# Fitting a minibinder to a MarR family regulator

A proline stands out on the surface we are looking at. It sits in a loop, its greasy ring flanked by a lysine and a glycine, near a helix rich in basic side chains. The target is a MarR family winged helix-turn-helix transcriptional regulator from Eubacteriales, possibly one domain of it.

The target sequence: MKNDLHHRMMVTQSRFYRAITHKTRKKGLKPGQPKVLEFLLENDGCTQKEIGRGCVLDKSTVTGLLFRMAETGLLVREEGEADRRESRIRLTARGKELAHEVKAICHSVDEKAWTGVPAGEREAFLRVLVQIGRNLAETDEPGEEV

The starting design, a helical minibinder of 63 residues: SEEMSEEELREMFADAEELLRDLLEARKGLSKETAKEKSAATLFQVLGMGPDEFEEVYAKVTQ

The predicted pose of the binder on its target:
Amino acid sequence: MKNDLHHRMMVTQSRFYRAITHKTRKKGLKPGQPKVLEFLLENDGCTQKEIGRGCVLDKSTVTGLLFRMAETGLLVREEGEADRRESRIRLTARGKELAHEVKAICHSVDEKAWTGVPAGEREAFLRVLVQIGRNLAETDEPGEEV
Amino acid sequence: SEEMSEEELREMFADAEELLRDLLEARKGLSKETAKEKSAATLFQVLGMGPDEFEEVYAKVTQ
């Protein structure tokens, strides 16, 4: 069996998102909406550009997600009076309620994923994963000091 | 096991079809090939949908 890092990450990512989507769909959420809800719970009032960076989604995807989520009452756009390009995105009360449910679902999927993994190995794995992400970010952004 | 029922699988594919229609509409200014490639990446990112499943959904949306 191939044990390449990029292949293992691709397969594992696919399984995570299928598990999360399966559960969040039962809460009436469409694909991609859970990512945005969870991000906004900790970053309420951010811009659309910040959502795209934080959720790792391109502009056309985020634009469509935000339109549908606003249409169904999960969030609102608050345009700046002086600068229309700086609109801010905020969760509604309904959106906050669902974001908390998404967070609980993600936690339950994480716990299932850790089945059979000792606590010490969990901490070590997350530390290594963070370092890997930092190494790749430095490659993508010349001159970035992190 | 917690395998998806036949009904749940159909609902997931219906959600994917809806999302794909929105993405292709938003990407009309791109070549058909580029729009397809970007949309496949999006469905993988938000659903974990692999290439074979994507092609099935794509064929249905574009027929």
């Amino acid at each position: 069996m191939k044990n390449d890092l990029h292949h293992r990450m691709m397969v594992t990512q696919s399984r995570f998102y299928r598990a999360i989507t399966h559960k969040t769909r039962k809460k009436g959420l469409k694909p991609g909406q859970p990512k945005v809800l969870e991000f906004l719970l900790e970053n309420d009032g951010c811009t659309q550009k910040e959502i795209g960076r934080g959720c790792v989604l391109d502009k056309s995807t985020v634009t469509g997600l935000l339109f549908r989520m606003a249409e169904t009452g999960l969030l609102v756009r608050e345009e700046g009076e002086a600068d229309r390009r700086e609109s801010r995105i905020r969760l509604t009360a309904r959106g906050k309620e669902l974001a908390h449910e998404v967070k609980a679902i993600c936690h339950s999927v994480d716990e299932k994923a850790w089945t059979g993994v000792p606590a010490g190995e969990r901490e070590a794995f997350l530390r290594v994963l963070v370092q890997i992400g930092r190494n790749l970010a430095e490659t993508d952004e010349p001159g970035e000091e992190v | 096991s917690e395998e998806m029922s036949e009904e749940e699988l159909r609902e997931m594919f219906a959600d994917a079809e809806e999302l794909l229609r929105d993405l292709l509409e938003a990407r009309k200014g791109l070549s058909k090939e580029t729009a397809k490639e970007k949309s496949a990446a999006t469905l993988f990112q938000v659903l974990g949908m692999g290439p074979d499943e994507f092609e099935e959904v794509y064929a249905k949306v574009t027929q």

The structures and binding effects that follow were all computed, and none is an experimental finding.

That proline is the target's Pro31. At the start, the binder's first helix faced it and nearby charged residues, while the second reached from the target's Thr61 to Met10. Each variant was built on the current lead, initially the starting design, and compared with it. Mutations came in pairs, so their individual effects can only be inferred.

## Around the end of the binder's second helix

We began with Leu47→Lys/Glu53→Tyr. The binder's Leu47 lay against the target's Thr21 and Pro31, and Glu53 formed a salt bridge with the target's Arg18. Predicted affinity fell sharply. No reliable pose emerged, but putting a charge against a proline ring while removing an ion pair could plausibly cost twice over.

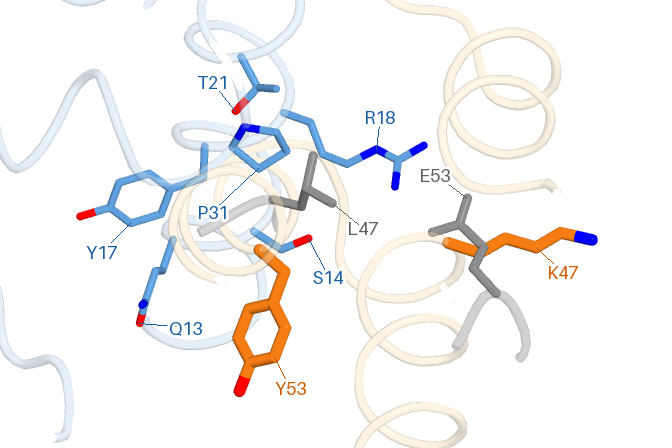
Leu47→Lys/Glu53→Tyr overlaid on the earlier pose near the target's Arg18, Thr21 and Pro31, with old side chains gray, new ones orange and target residues blue. Here and below, any dashes link polar atoms that lie close in one sampled model; the discussion ignores those that don't recur across predictions.

In Ala26→His/Gly48→Ser, the binder's alanine had only grazed the target's Ser60, while the glycine's backbone hydrogen-bonded to the target's Ser14. This pair was predicted to weaken binding greatly, and its placement was uncertain. Glycine allows tight turns and close approaches, so even serine may have been too much here.

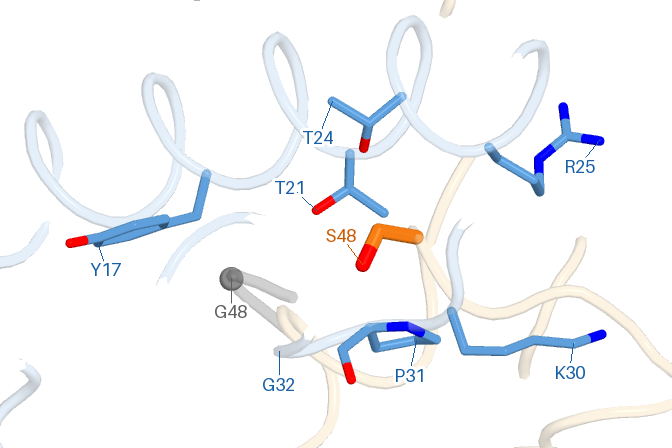
Gly48→Ser overlaid on the earlier pose, near the target's Tyr17, Thr21 and Pro31.

## The binder's charged helix and Phe44

Arg27→Asp/Phe44→Leu changed two well-connected binder residues. Arg27 paired with the target's Asp58 and hydrogen-bonded to Ser60 and Thr61; Phe44 rested on the target's Met10, Gln13 and Ser14. Predicted affinity dropped, with no trustworthy pose. An aspartate would probably repel Asp58, and leucine offers less surface than a phenyl ring.

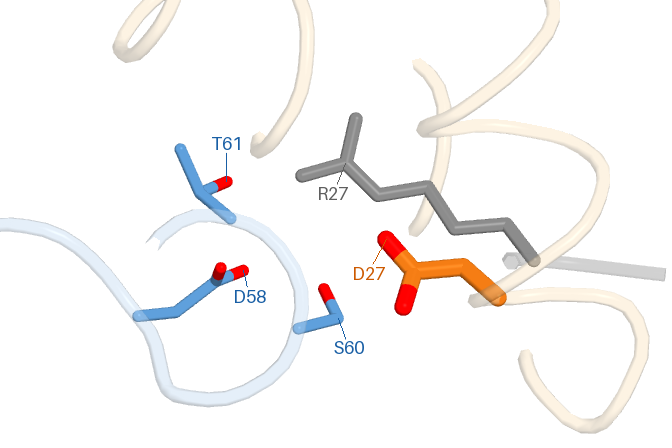
Arg27→Asp with the target's Asp58, Ser60 and Thr61.

Next came Glu8→Asp/Asp22→Glu, at binder acids that formed salt bridges with the target's Lys26 and Arg68, respectively. The exchange was predicted to strengthen binding, and this variant became the current lead. The shorter Asp8 now touched the target's His22 and paired with Arg25, while the longer Glu22 kept its bridge to Arg68 and also lay along that side chain. With charge unchanged, better-matched reach was the likely explanation.

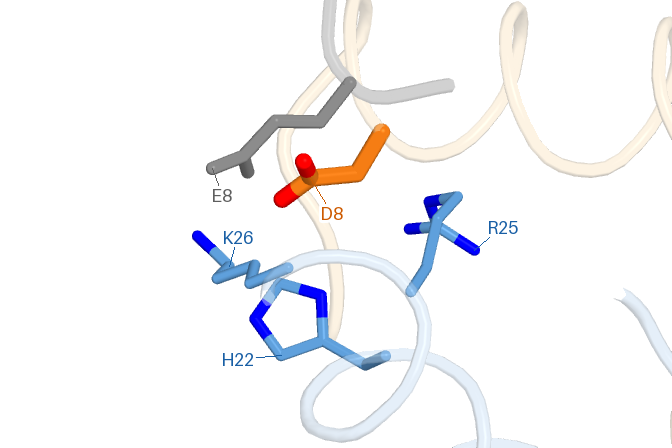
Glu8→Asp with the target's His22, Arg25 and Lys26.

Asp8→Lys/Phe44→Leu replaced that new aspartate, beside the target's His22 and Arg25, and the ring covering Met10, Gln13 and Ser14. A steep fall in predicted affinity followed. The complex could not be modelled with confidence, though a lysine facing Arg25 would be expected to turn attraction into repulsion.

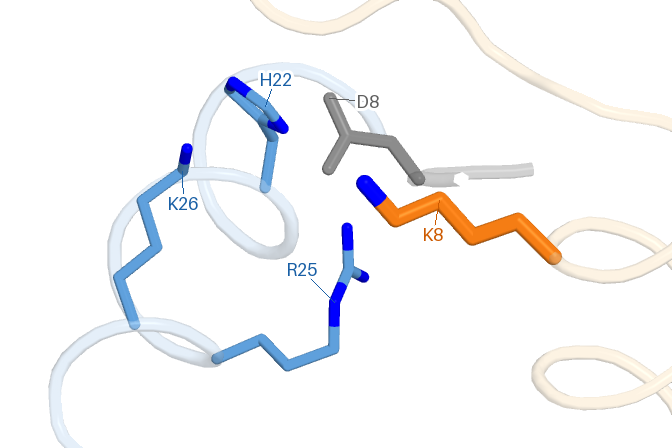
Asp8→Lys overlaid on the earlier pose, beside the target's His22, Arg25 and Lys26.

Lys38→Asn/Phe44→Ser altered the same ring, along with a binder lysine that just brushed the target's Asp58. Binding was predicted to be much weaker. Asn38 made no lasting contact, and Ser44 only skimmed the target's Gln13 and Tyr17. Elsewhere, the bridge to the target's Arg25 passed from the binder's Asp8 to Asp15, and Leu47 left the target's Thr21. Serine probably left bare a patch that the ring had covered.

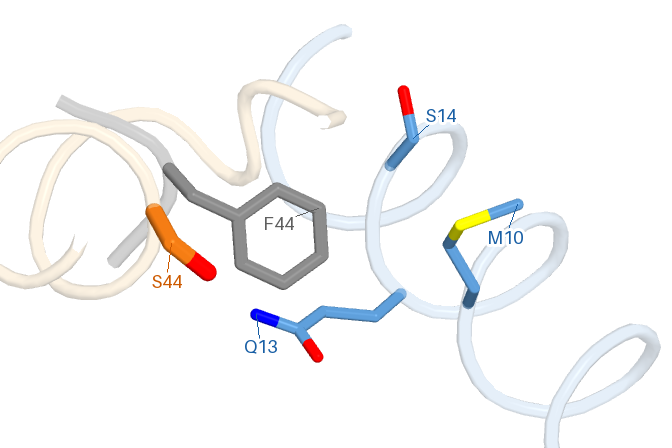
Phe44→Ser with the target's Met10, Gln13 and Ser14.

## Along the target's loops

Consider Arg27→Tyr/Val46→Leu. The binder's arginine engaged the target's Asp58, Ser60 and Thr61, and its valine sat against Pro31 and Gly32 with a backbone hydrogen bond to Thr21. Predicted affinity was essentially unchanged, so the current lead stayed. Tyr27 hydrogen-bonded to Asp58 and leaned on Ser60, while Leu46 kept the valine's contacts and reached the target's Leu57. However, the binder's Thr42 lost Thr61 and its Gln45 lost Leu57, so gains and losses may have cancelled.

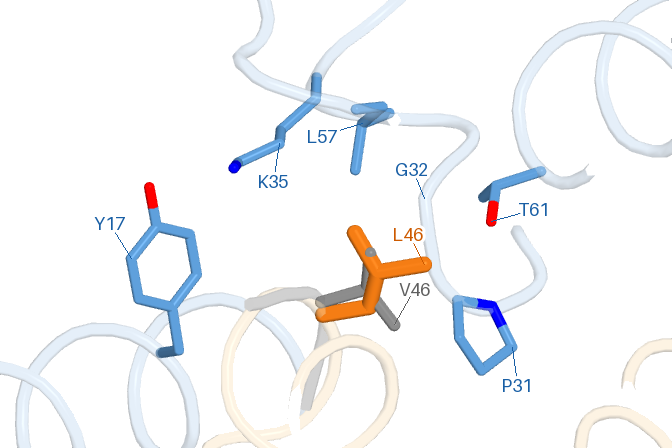
Val46→Leu among the target's Pro31, Gly32 and Leu57.

With Lys38→Glu/Glu53→Met, the binder gave up a lysine at the fringe of the target's Asp58 and the acid paired with Arg18. Here predicted affinity fell a long way. Glu38 found no stable partner, and Met53 touched Arg18 but could not form a salt bridge. Losing that ion pair, and bringing an acid near Asp58, could both have contributed.

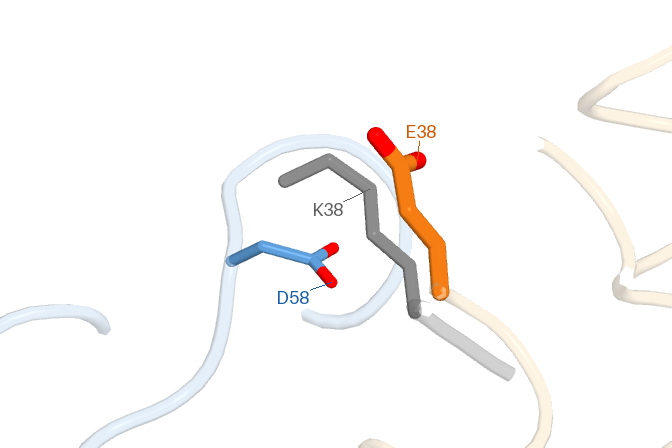
Lys38→Glu with the target's Asp58.

Then came Thr42→Ser/Gly48→Gln. The binder's threonine both touched and hydrogen-bonded to the target's Thr61, and the glycine's backbone bonded to Ser14. The pair was predicted to weaken binding severely and gave no dependable pose. As with serine earlier, a side chain at position 48 may have disrupted the turn, although the threonine's lost methyl group could also matter.

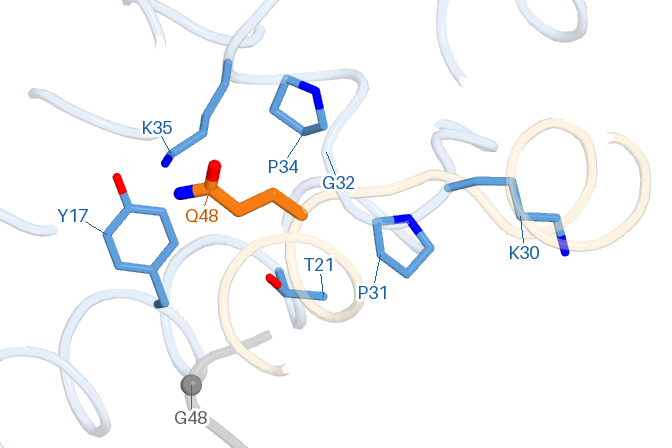
Gly48→Gln overlaid on the earlier pose, near the target's Tyr17, Pro31 and Lys35.

## Facing the target's basic helix

Asp8→His/Asp15→Tyr exchanged two binder acids for rings. Asp8 had contacted the target's His22 and Arg25, while Asp15 paired with Lys30 and touched Pro31. Predicted affinity plunged. With no convincing pose to inspect, the simplest reading is that this positive surface had lost its countercharges.

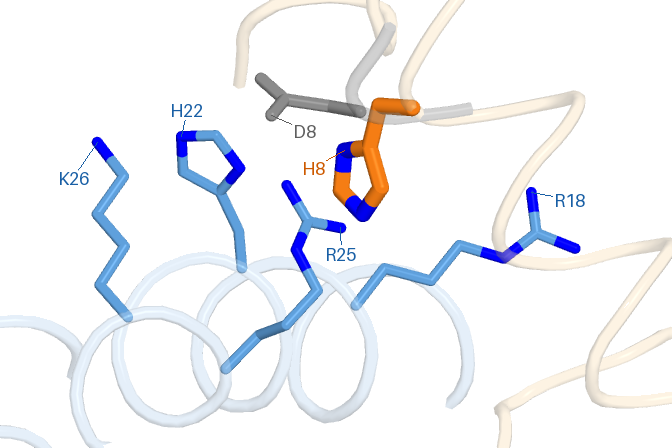
Asp8→His with the target's Arg18, His22, Arg25 and Lys26.

Asp15→Ile/Phe44→Tyr revisited the binder's acid by the target's Lys30 and Pro31, and its ring over Met10, Gln13 and Ser14. This too was predicted to weaken binding substantially, leaving the pose unresolved. Isoleucine cannot form a salt bridge, and tyrosine's hydroxyl may have lacked room or a partner.

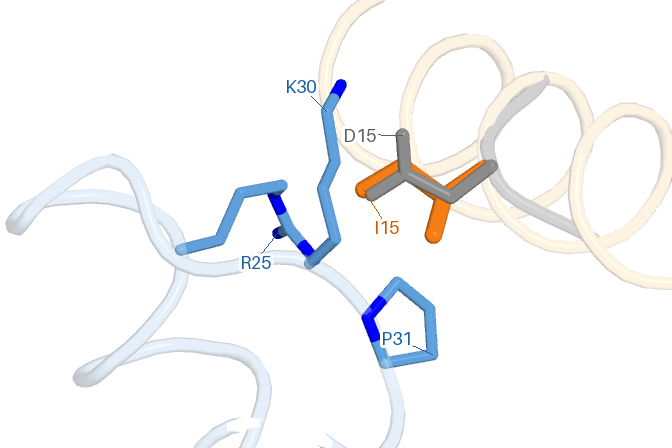
Asp15→Ile overlaid on the earlier pose, by the target's Arg25, Lys30 and Pro31.

In Met12→Trp/Gly50→Leu, the binder's methionine had lain against the target's Arg18, and the loop glycine had no persistent contact. Predicted affinity rose, making this the current lead. Trp12 stayed against Arg18, and Leu50 reached the target's Met10 and Ser14. The binder's Gln45 traded a hydrogen bond to the target's Val56 backbone for one to Lys35, while Asp15 lost the target's Lys30 and Leu47 lost Thr21. An indole suits arginine's flat, charged end, and leucine covered additional surface, so either may have helped.

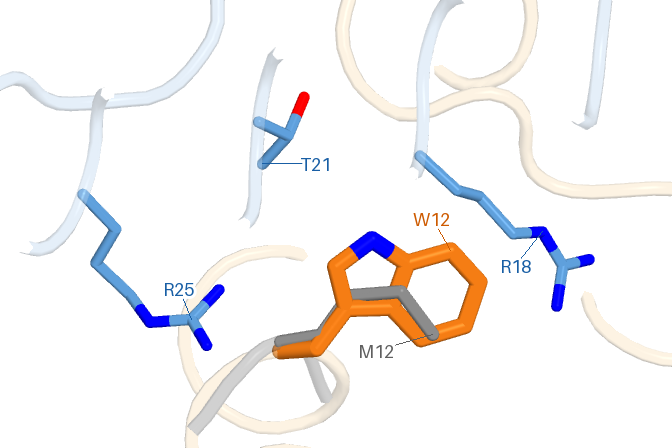
Met12→Trp with the target's Arg18, Thr21 and Arg25.

## The flanks of the site, from His22 to Thr61

Met4→Phe/Arg27→Lys involved a binder methionine touching the target's His22 and the arginine at Asp58, Ser60 and Thr61. The result was a rise in predicted affinity, and both mutations were carried into the current lead. Phe4 remained against His22, and Lys27 kept the salt bridge and hydrogen bonds. Ring-against-ring packing might have helped, but the unchanged partners do not explain the gain.

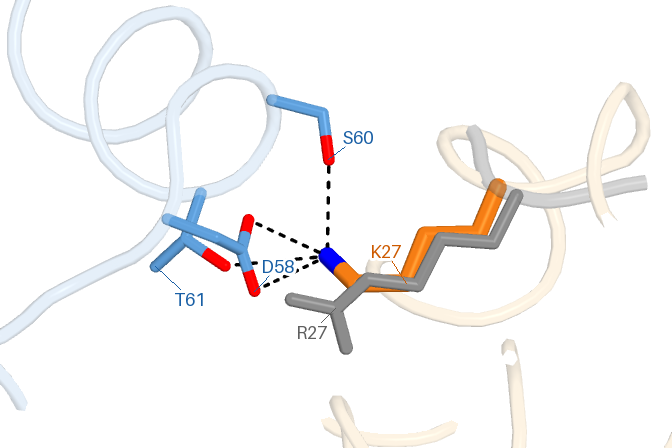
Arg27→Lys with the target's Asp58, Ser60 and Thr61.

Glu3→Lys/Lys27→Trp replaced a binder glutamate in glancing contact with the target's His22, and the lysine just installed opposite Asp58. Predicted affinity declined steeply. Lys3 had no regular partner. Trp27 lay against Asp58 and hydrogen-bonded to Ser60, but lacked the salt bridge and the bond to Thr61. Despite new ion pairs elsewhere, the binder's Leu23 left the target's Thr61, Phe44 left Tyr17, and Asp15 left Arg25. Since tyrosine had been tolerated at position 27, tryptophan's bulk or the charge reversal at position 3 seems likelier than lost charge at 27 alone.

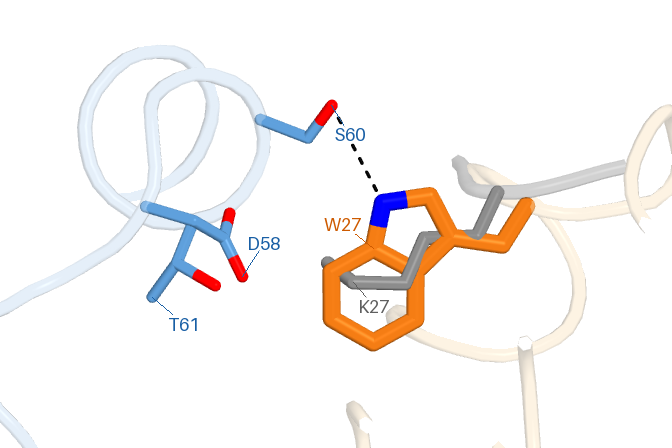
Lys27→Trp with the target's Asp58, Ser60 and Thr61.

Phe4→Ala/Leu50→Phe shrank the binder residue on the target's His22 and enlarged the one on Met10 and Ser14. Together they were predicted to weaken binding. Ala4 no longer held His22. Phe50 extended to the target's Val11, but the binder's Phe44 lost Tyr17. Uncovering the histidine, or crowding a neighboring ring, may have outweighed the added contact.

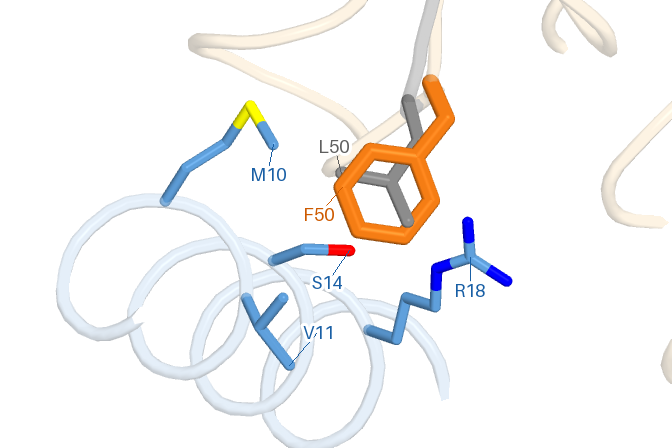
Leu50→Phe with the target's Met10, Val11 and Ser14.

Glu3→Lys/Thr42→Tyr again changed the binder's glutamate near the target's His22, now with the threonine hydrogen-bonded to Thr61. The predicted loss of affinity was large. Lys3 again found no partner, and Tyr42 pressed against the target's Leu57 and Thr61 without that hydrogen bond. The binder's Leu19 gained the target's Pro31 and Gln45 regained the Val56 backbone, but Gln45 lost its bonds to Tyr17 and Lys35, and Phe44 lost Tyr17. The ring may have displaced the second helix, though Lys3 remains a suspect.

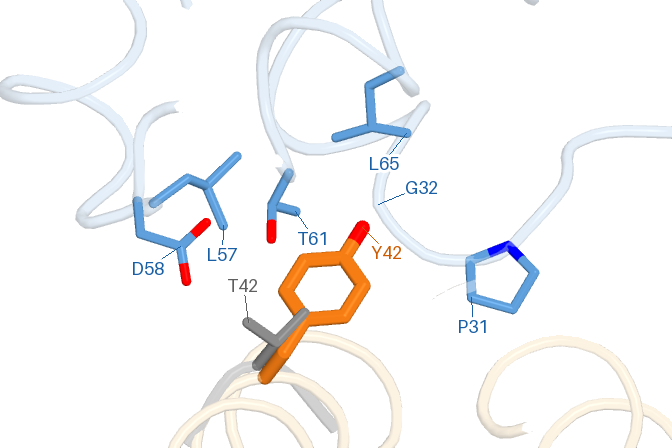
Thr42→Tyr with the target's Leu57, Asp58 and Thr61.

## The whole interface

The best design carried Met4→Phe/Glu8→Asp/Met12→Trp/Asp22→Glu/Arg27→Lys/Gly50→Leu. It was predicted to bind far more strongly than the starting design, with a confidently modelled interface.

Its sequence: SEEFSEEDLREWFADAEELLRELLEAKKGLSKETAKEKSAATLFQVLGMLPDEFEEVYAKVTQ

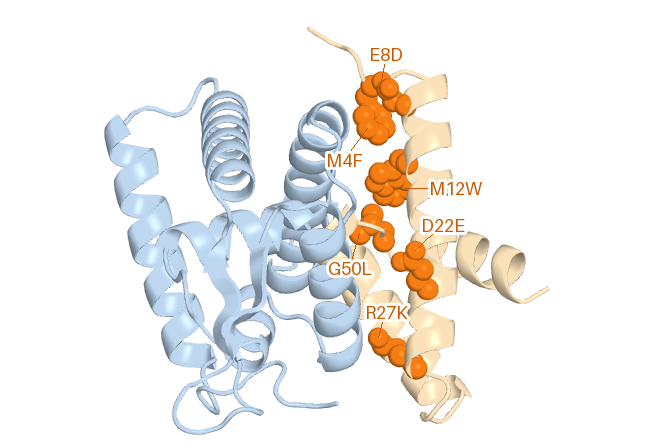
The final complex, with the target pale blue, the binder pale orange and side chains that differ from the start shown as orange spheres.

What does this target want? The predictions favor a hydrophobic center, with the binder's Phe44 over the target's Met10, Gln13, Ser14 and Tyr17, Leu50 alongside, and Val46 and Leu47 against Pro31. Leucine also appeared acceptable at position 46. They favor keeping Gly48 in the turn, Thr42 bonded to the target's Thr61, and Gln45 bonded to Tyr17 and Lys35.

Around that center, the predictions favor binder acids facing the target's basic residues: Asp8 near His22, Asp15 at Arg25, Glu22 at Arg68 and Glu53 at Arg18. The binder's Phe4 and Trp12 supply aromatic faces for His22 and Arg18, and Lys27 answers the target's acidic Asp58.

Bearing in mind that no mutation was tested alone, the predictions argue against replacing Phe44, adding a side chain at binder position 48, or stripping the acids from positions 8, 15 and 53. They also disfavor lysine at 3 or 47, aspartate or tryptophan at 27, loss of Lys38, and a bulky ring at 42.